The target is the ferredoxin subunit of a non-heme iron oxygenase from Variovorax.

Target sequence: MTVRLCQWSDVLEGIPLRVVGPRSRQLAVFRVGEEVYVTEAACTHGRAWLTEGGQQGHHVHCPLHGGVFDVRTGASVSPPCTVALRTYRARVEAGFVNLAAEPTETR

Starting minibinder sequence: GSAEYKVYRRAARMFLRMAELYADELIELFDEYNDLEGDDDDDAARRRRTIRRQYRRYLRYKRGFLRQYRGARRILRRLA

Modelled complex:
Amino acid sequence: MTVRLCQWSDVLEGIPLRVVGPRSRQLAVFRVGEEVYVTEAACTHGRAWLTEGGQQGHHVHCPLHGGVFDVRTGASVSPPCTVALRTYRARVEAGFVNLAAEPTETR
Amino acid sequence: GSAEYKVYRRAARMFLRMAELYADELIELFDEYNDLEGDDDDDAARRRRTIRRQYRRYLRYKRGFLRQYRGARRILRRLA
């Protein structure tokens, strides 16, 4: 079973998109070329949406303090020792971004 | 269209705000480096090296967001 999140054409490189996922979770969708990545949208540091920050390649920047996460793994890049983002396995199918049946989580 | 214009307008504001955030962080790093200048202590030397690395990183981030900001502005002009 898959969950449809959004149209692929709505996901622009460098401009994260916030969407509502299963159980009303706020998720962030990222595009890098033809690759898609999905994480939780809330920054693990504080009260901020990562989709309100910026994206440079596989790195998303929190707008509050400039924390950086790798969208592929959820790992903190800067500063060290930050709690990782939860990630979700996704793929583009038939022009839509879909969550896979088995969630991929990094904590 | 109007929807596309709004997306790039929001993105431009976002990129500029991120560049300003890193500009502020660079000022803080510059000030800390200056406070350590002249100290011969090994801990101070290590901290200065760490500050230099972080300064270069944040400068790269700021410049990247400024490039994205200018790119979004070019798109907005074409869509206007």

All structures here are predicted, and every binding outcome is computed from them rather than measured.

The first variant is Arg10Leu/Tyr61Arg/Gln68Ser. Binder Arg10, in helix 1, grazes target Thr51. In helix 2, Tyr61 rests against target His61 and Val68 and hydrogen bonds through its backbone to target Gln56, while Gln68 bonds to the backbone of target Gln55. Predicted binding is much weaker, and the starting sequence remains the working design. No reliable pose emerges. Losing aromatic packing and a polar contact together could be responsible, but the substitutions cannot be judged separately.

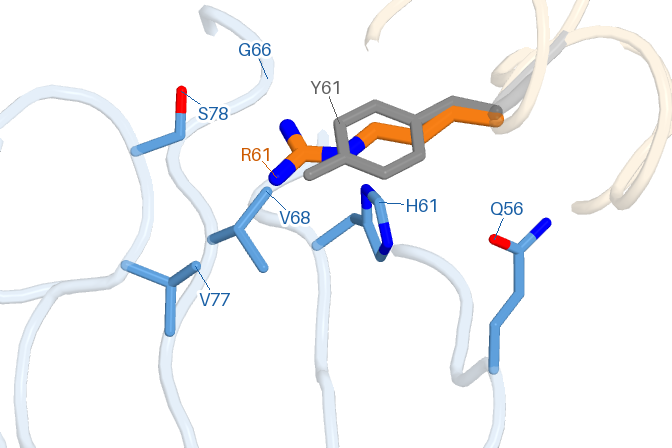
Tyr61Arg superposed on the earlier pose near target Gln56, His61 and Val68, with the old side chain gray, the new one orange and target residues blue. Each close-up shows one of several predicted models, with close polar atoms joined by dashes; some don't hold up in repeat predictions, and the text doesn't count them.

Lys62Tyr changes a helix 2 residue that has no persistent contact with the target. The variant underperforms in silico and is set aside. Its placement on the target becomes uncertain, which the contacts do not explain.

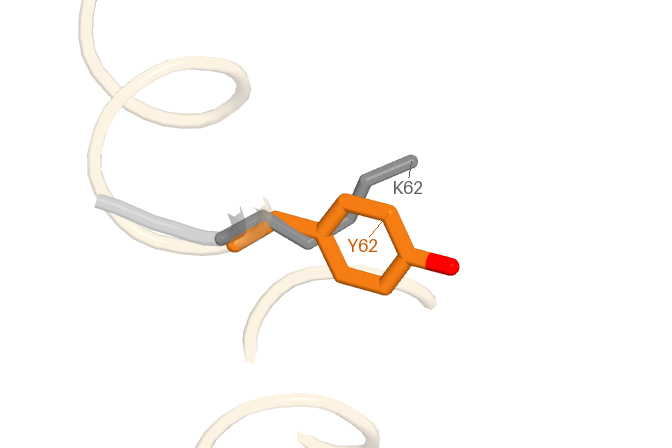
Lys62Tyr, with no target residue near enough to be drawn.

Met14Ile alters a helix 1 residue lying against target Glu52 and Gly53. This variant scores above the starting sequence and becomes the working design. Ile14 keeps the same partners, while binder Arg10 gains a hydrogen bond to the backbone of target Thr51 and binder Arg57 loses its bond to target Ser78. A shorter, less flexible side chain may let helix 1 settle more favorably here.

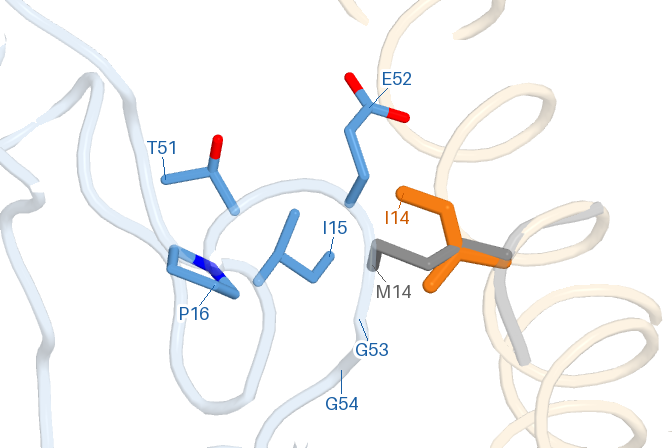
Met14Ile beside target Thr51, Glu52 and Gly53.

In Arg10Asn/Leu21Lys/Phe65Asn, the outgoing Arg10 bonds to target Thr51 and forms a salt bridge with target Glu52. Binder Leu21 meets target His65, and binder Phe65, in helix 2, covers the strand residues Gly54, Gln56 and His61 of the target. The combination is predicted to destabilize the complex severely and is dropped. No dependable binding mode remains, plausibly because a charge pair disappears just as nonpolar packing groups turn polar.

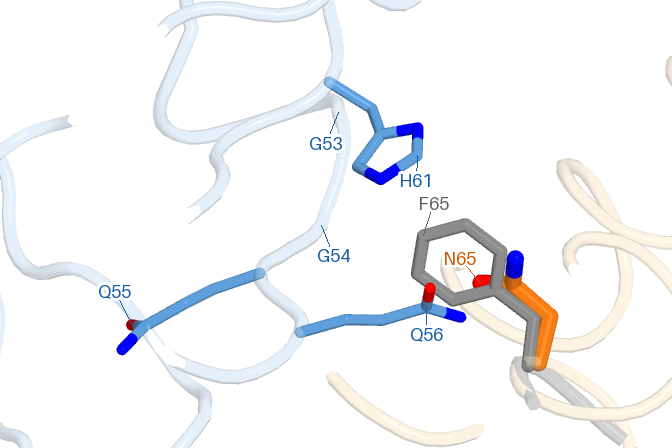
Phe65Asn overlaid on the earlier pose, near target Gly54, Gln56 and His61.

Tyr22Leu replaces a helix 1 ring that packs against target His61 and Gly66 and hydrogen bonds to both, reaching the glycine at its backbone. The variant scores far below the working design and is discarded. The model cannot place it with confidence. Leucine is hydrophobic but has neither a flat ring nor a hydroxyl, so greasiness alone appears insufficient at this site.

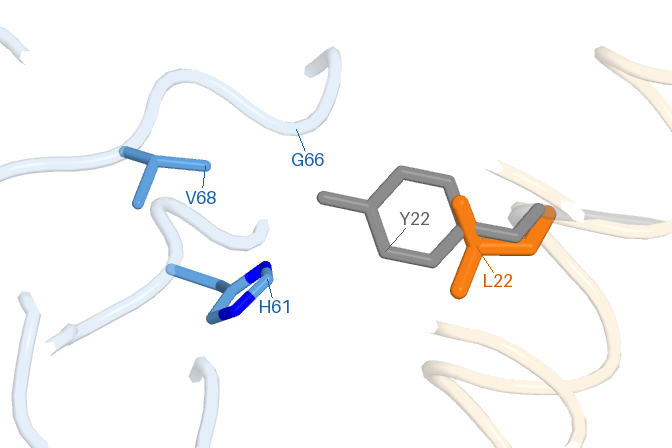
Tyr22Leu superposed on the earlier pose, with target His61, Gly66 and Val68.

Tyr8Phe/Ala11Leu/Leu21Ile/Tyr22Ala spans much of helix 1. Binder Tyr8 contacts the target loop residues Leu12 and Ile15, and Ala11 also meets that Ile15. Further along, Leu21 touches target His65, and Tyr22 engages target His61 and Gly66. Predicted binding is far weaker, so the working design stands. The pose is again unresolved. Removal of the Tyr22 ring could suffice, given the preceding result, which leaves the other substitutions unassessed.

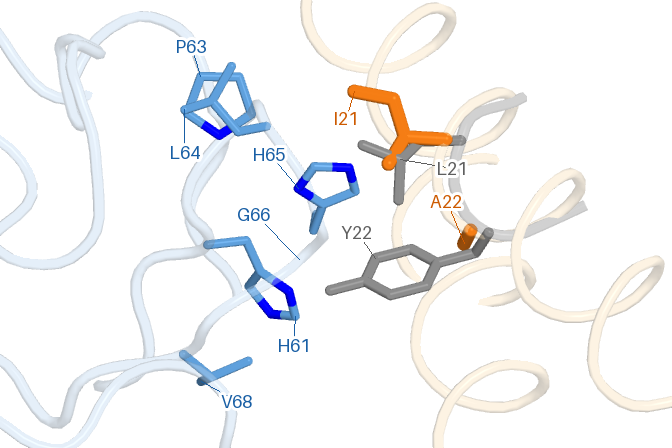
Tyr22Ala and Leu21Ile overlaid on the earlier pose, near target His61, His65 and Gly66.

Leu21Val/Asn34Asp/Lys62Arg shortens the side chain facing target His65 and changes two binder residues with no lasting target contacts. It outperforms the working design in silico, and all three substitutions are carried forward. Val21 still meets target His65, Asp34 and Arg62 remain unengaged, and binder Met18 now also touches target Cys62. The smaller valine may allow a closer approach, although its effect is not isolated.

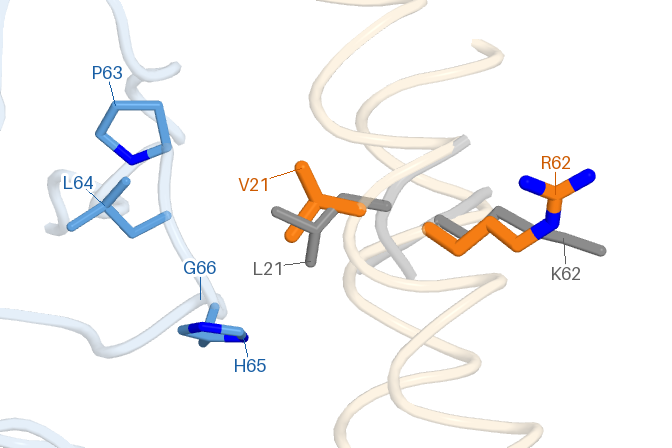
Leu21Val and Lys62Arg, with target Pro63, Leu64, His65 and Gly66.

Met18Glu changes the helix 1 residue nestled among target Gly53, His61, Cys62 and Pro63. The substitution is predicted to destabilize the complex greatly and is not kept. No credible pose is found. Methionine can mold itself to this uneven surface, whereas a carboxylate would probably shed water there without finding adequate compensation.

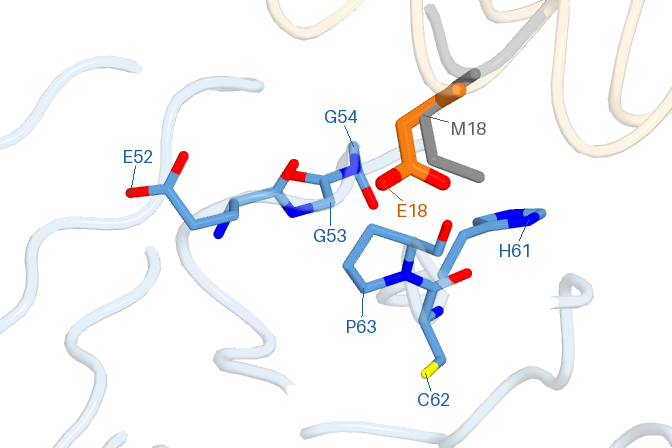
Met18Glu superposed on the earlier pose, among target Gly53, His61, Cys62 and Pro63.

Glu4Leu/Val7Arg/Ile14Tyr/Phe15Tyr concerns the early turns of helix 1. Binder Glu4 has no stable partner, and Val7 only brushes target Leu12 and Ile15. Binder Ile14 lies on target Glu52 and Gly53, and Phe15 on target Gly14. Predicted binding is stronger, making this the new working design. Leu4 and Arg7 both pack against target Leu12, and Arg7 also hydrogen bonds to the backbone of target Asp10. Tyr14 rests on target Glu52, and Tyr15 bonds to the backbone of target Gly14. The added loop coverage and backbone bonds seem to outweigh the loss of binder Arg10's hydrogen bond and salt bridge, though no one substitution can be credited.

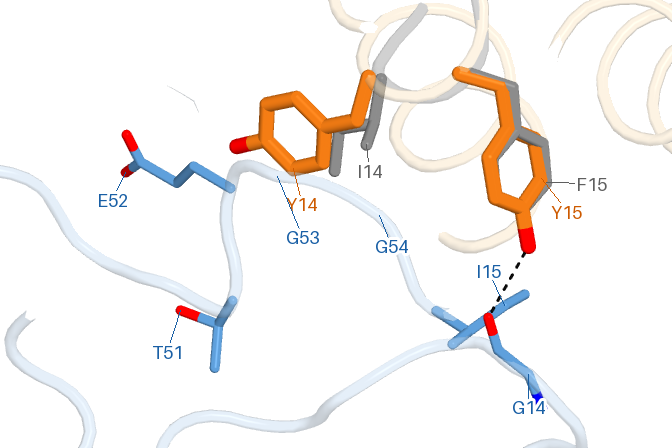
Ile14Tyr and Phe15Tyr near target Gly14, Ile15, Glu52 and Gly53.

With Met18Gln/Val21Ile/Phe65Ile, the positions involved are Met18 at the target's Gly53, His61, Cys62 and Pro63 patch, Val21 at target His65, and Phe65 over target Gly54, Gln56 and His61. The variant underperforms by a wide margin in silico and is rejected. It has no well-defined pose. A polar amide at position 18 and a missing ring at position 65 could each disturb packing around target His61.

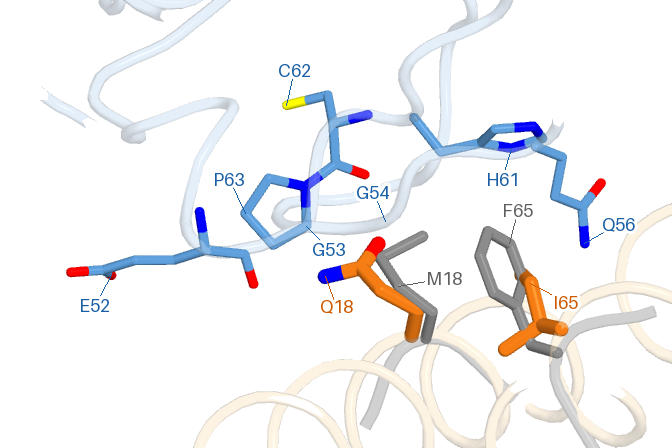
Met18Gln and Phe65Ile overlaid on the earlier pose, near target Gly54, Gln56, His61 and Pro63.

Phe65Arg changes only the binder ring that covers target Gly54, Gln56 and His61. It scores far below the working design, which is retained. The binder no longer docks convincingly. Glycine leaves the target strand exposed to a flat ring, and a flexible, charged arginine is probably a poor replacement. A need for that ring would also fit the asparagine and isoleucine variants.

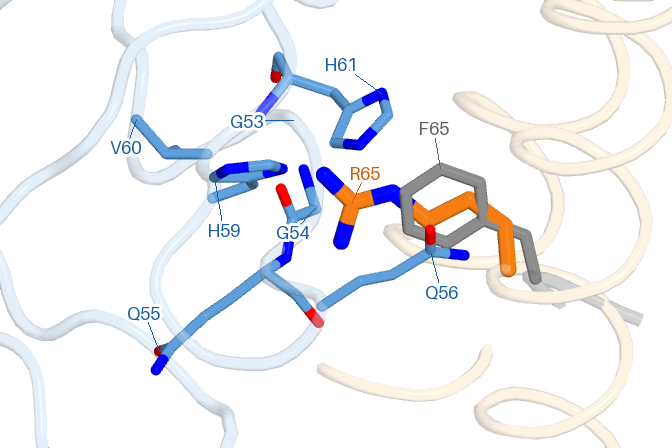
Phe65Arg superposed on the earlier pose, with target Gly54, Gln56 and His61.

Leu4Arg/Tyr15His/Val21Asn/Tyr22His alters the binder's packing on target Leu12, its bond to the target Gly14 backbone, its contact with target His65, and its hold on target His61 and Gly66, respectively. Predicted binding weakens sharply, and none of the substitutions is adopted. The pose cannot be assigned reliably. Histidine is aromatic but may lack the reach of tyrosine, and the other replacements make nonpolar contact sites polar.

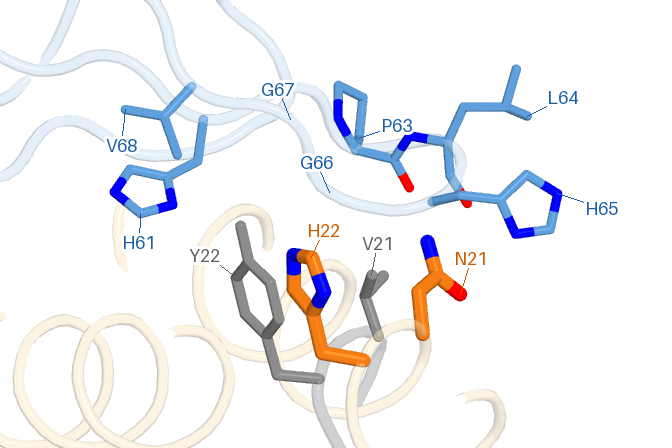
Tyr22His and Val21Asn overlaid on the earlier pose, near target His61, His65 and Gly66.

Tyr61Asp exchanges the helix 2 residue that packs on target His61 and Val68 and bonds through its backbone to target Gln56. The variant scores below the working design and is not taken further. Asp61 still touches target His61, but the Val68 contact and the Gln56 bond are gone. A short, charged side chain apparently cannot span the surface that the ring covers.

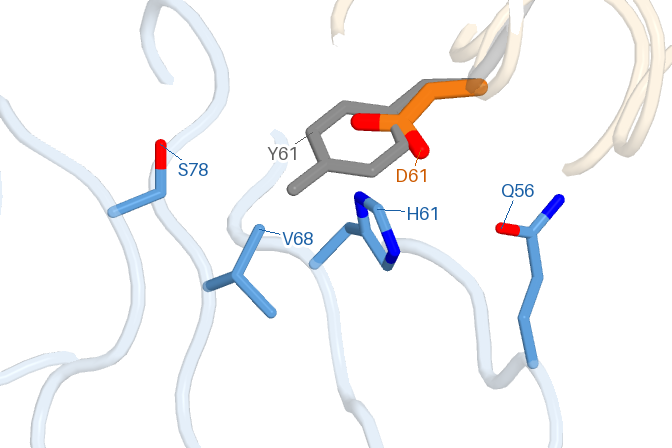
Tyr61Asp with target Gln56, His61, Val68 and Ser78.

In Leu4Tyr/Tyr14Val/Val21Ser/Tyr58His, the outgoing helix 1 residues contact target Leu12, Glu52 and His65, respectively, while Tyr58 in helix 2 skims target Ser78 and Pro79. The set is predicted to destabilize the complex, leaving the working design unchanged. Tyr4 still meets target Leu12 and Val14 touches target Glu52 and Gly53, but Ser21 and His58 have no steady partners. Binder Met18 also loses target Cys62, and Arg57 its bond to target Ser78. These scattered losses suggest a looser fit with no single identifiable cause.

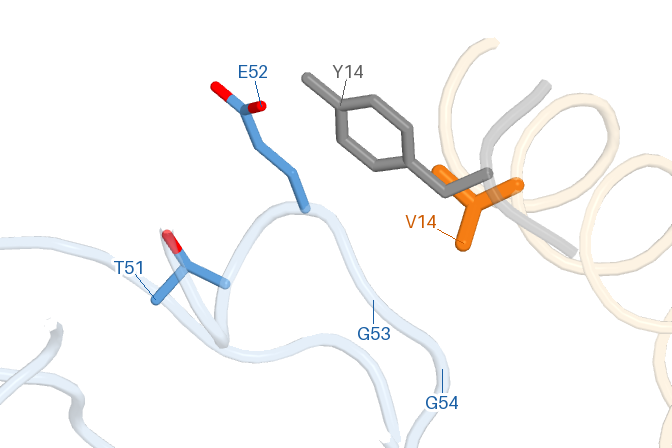
Tyr14Val beside target Thr51, Glu52, Gly53 and Gly54.

Tyr14Ile/Leu16Lys/Arg17Lys/Tyr22Leu lies within helix 1. Tyr14 rests on target Glu52, Leu16 has no regular partner, Arg17 lightly touches target Glu52 and Pro63, and Tyr22 packs on target His61 and Gly66 while bonding to the histidine. This variant underperforms in silico and is left behind. Ile14 contacts target Glu52 and Gly53, Lys16 stays free, and Lys17 grazes target Pro63. Leu22 makes no sustained contact, and binder Met18 loses target Cys62, although binder Tyr61 gains a hydrogen bond to target His59. The loss of Tyr22 is a likely contributor, given its earlier replacement alone, even though a pose survives here.

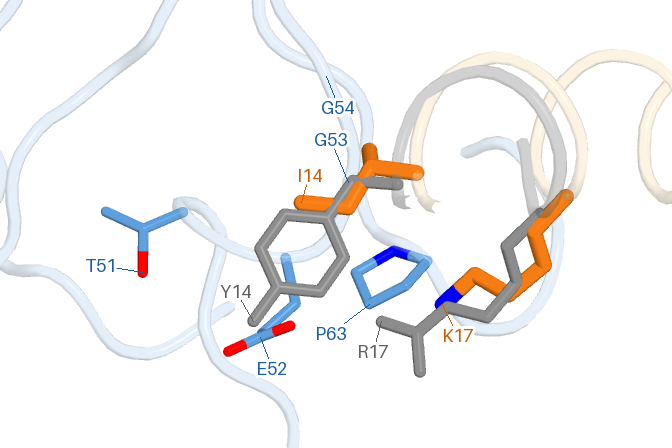
Tyr14Ile and Arg17Lys near target Glu52, Gly53 and Pro63.

Arg57His changes a helix 2 residue that, in the current working design, again hydrogen bonds to target Ser78. Predicted binding is essentially unchanged, and arginine is kept. His57 has no consistent contact, suggesting that this bond contributes little.

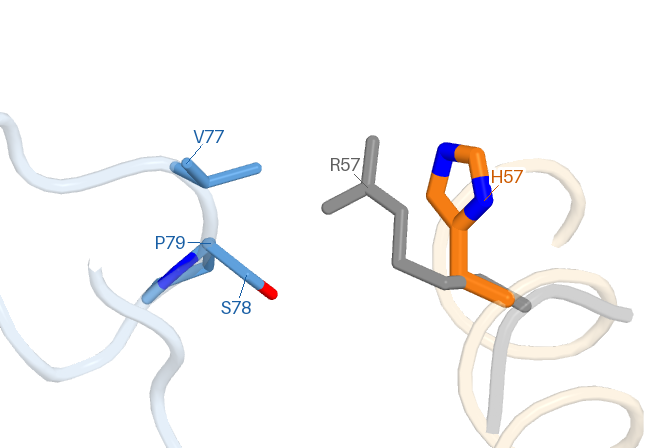
Arg57His with target Val77, Ser78 and Pro79.

The best design overall carries Glu4Leu/Val7Arg/Met14Tyr/Phe15Tyr/Leu21Val/Asn34Asp/Lys62Arg relative to the start. Its predicted binding is much stronger, and its interface is modelled with confidence.

Final sequence: GSALYKRYRRAARYYLRMAEVYADELIELFDEYDDLEGDDDDDAARRRRTIRRQYRRYLRYRRGFLRQYRGARRILRRLA

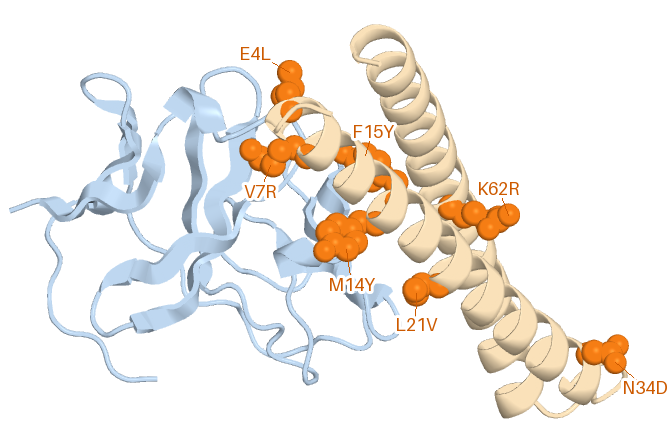
The final complex, with the target pale blue, the binder pale orange and side chains that differ from the start as orange spheres.

The predictions favor a binder that surrounds target His61 with nonpolar and aromatic side chains. Single substitutions support a flexible, nonpolar methionine at binder position 18, a tyrosine that both packs and hydrogen bonds at 22, and a phenylalanine over target Gly54 and Gln56 at 65. Tyrosine at 61 extends this cluster to target Val68. Charge at 18, 61 or 65 is disfavored, as is removal of the ring at 22.

Around this core, isoleucine is preferred to methionine at binder position 14, and tyrosine there belongs to the best combination. Evidence from grouped substitutions favors a compact nonpolar residue at 21 against target His65, packing from 4 and 7 on target Leu12, and hydrogen bonds from binder Arg7 and Tyr15 to the target backbone. Binder Tyr8 and Ala11 cover target Ile15 but are never tested alone. The bond from binder Arg57 to target Ser78 appears dispensable, whereas tyrosine at binder position 62 is disfavored even though that site makes no steady contact with the target.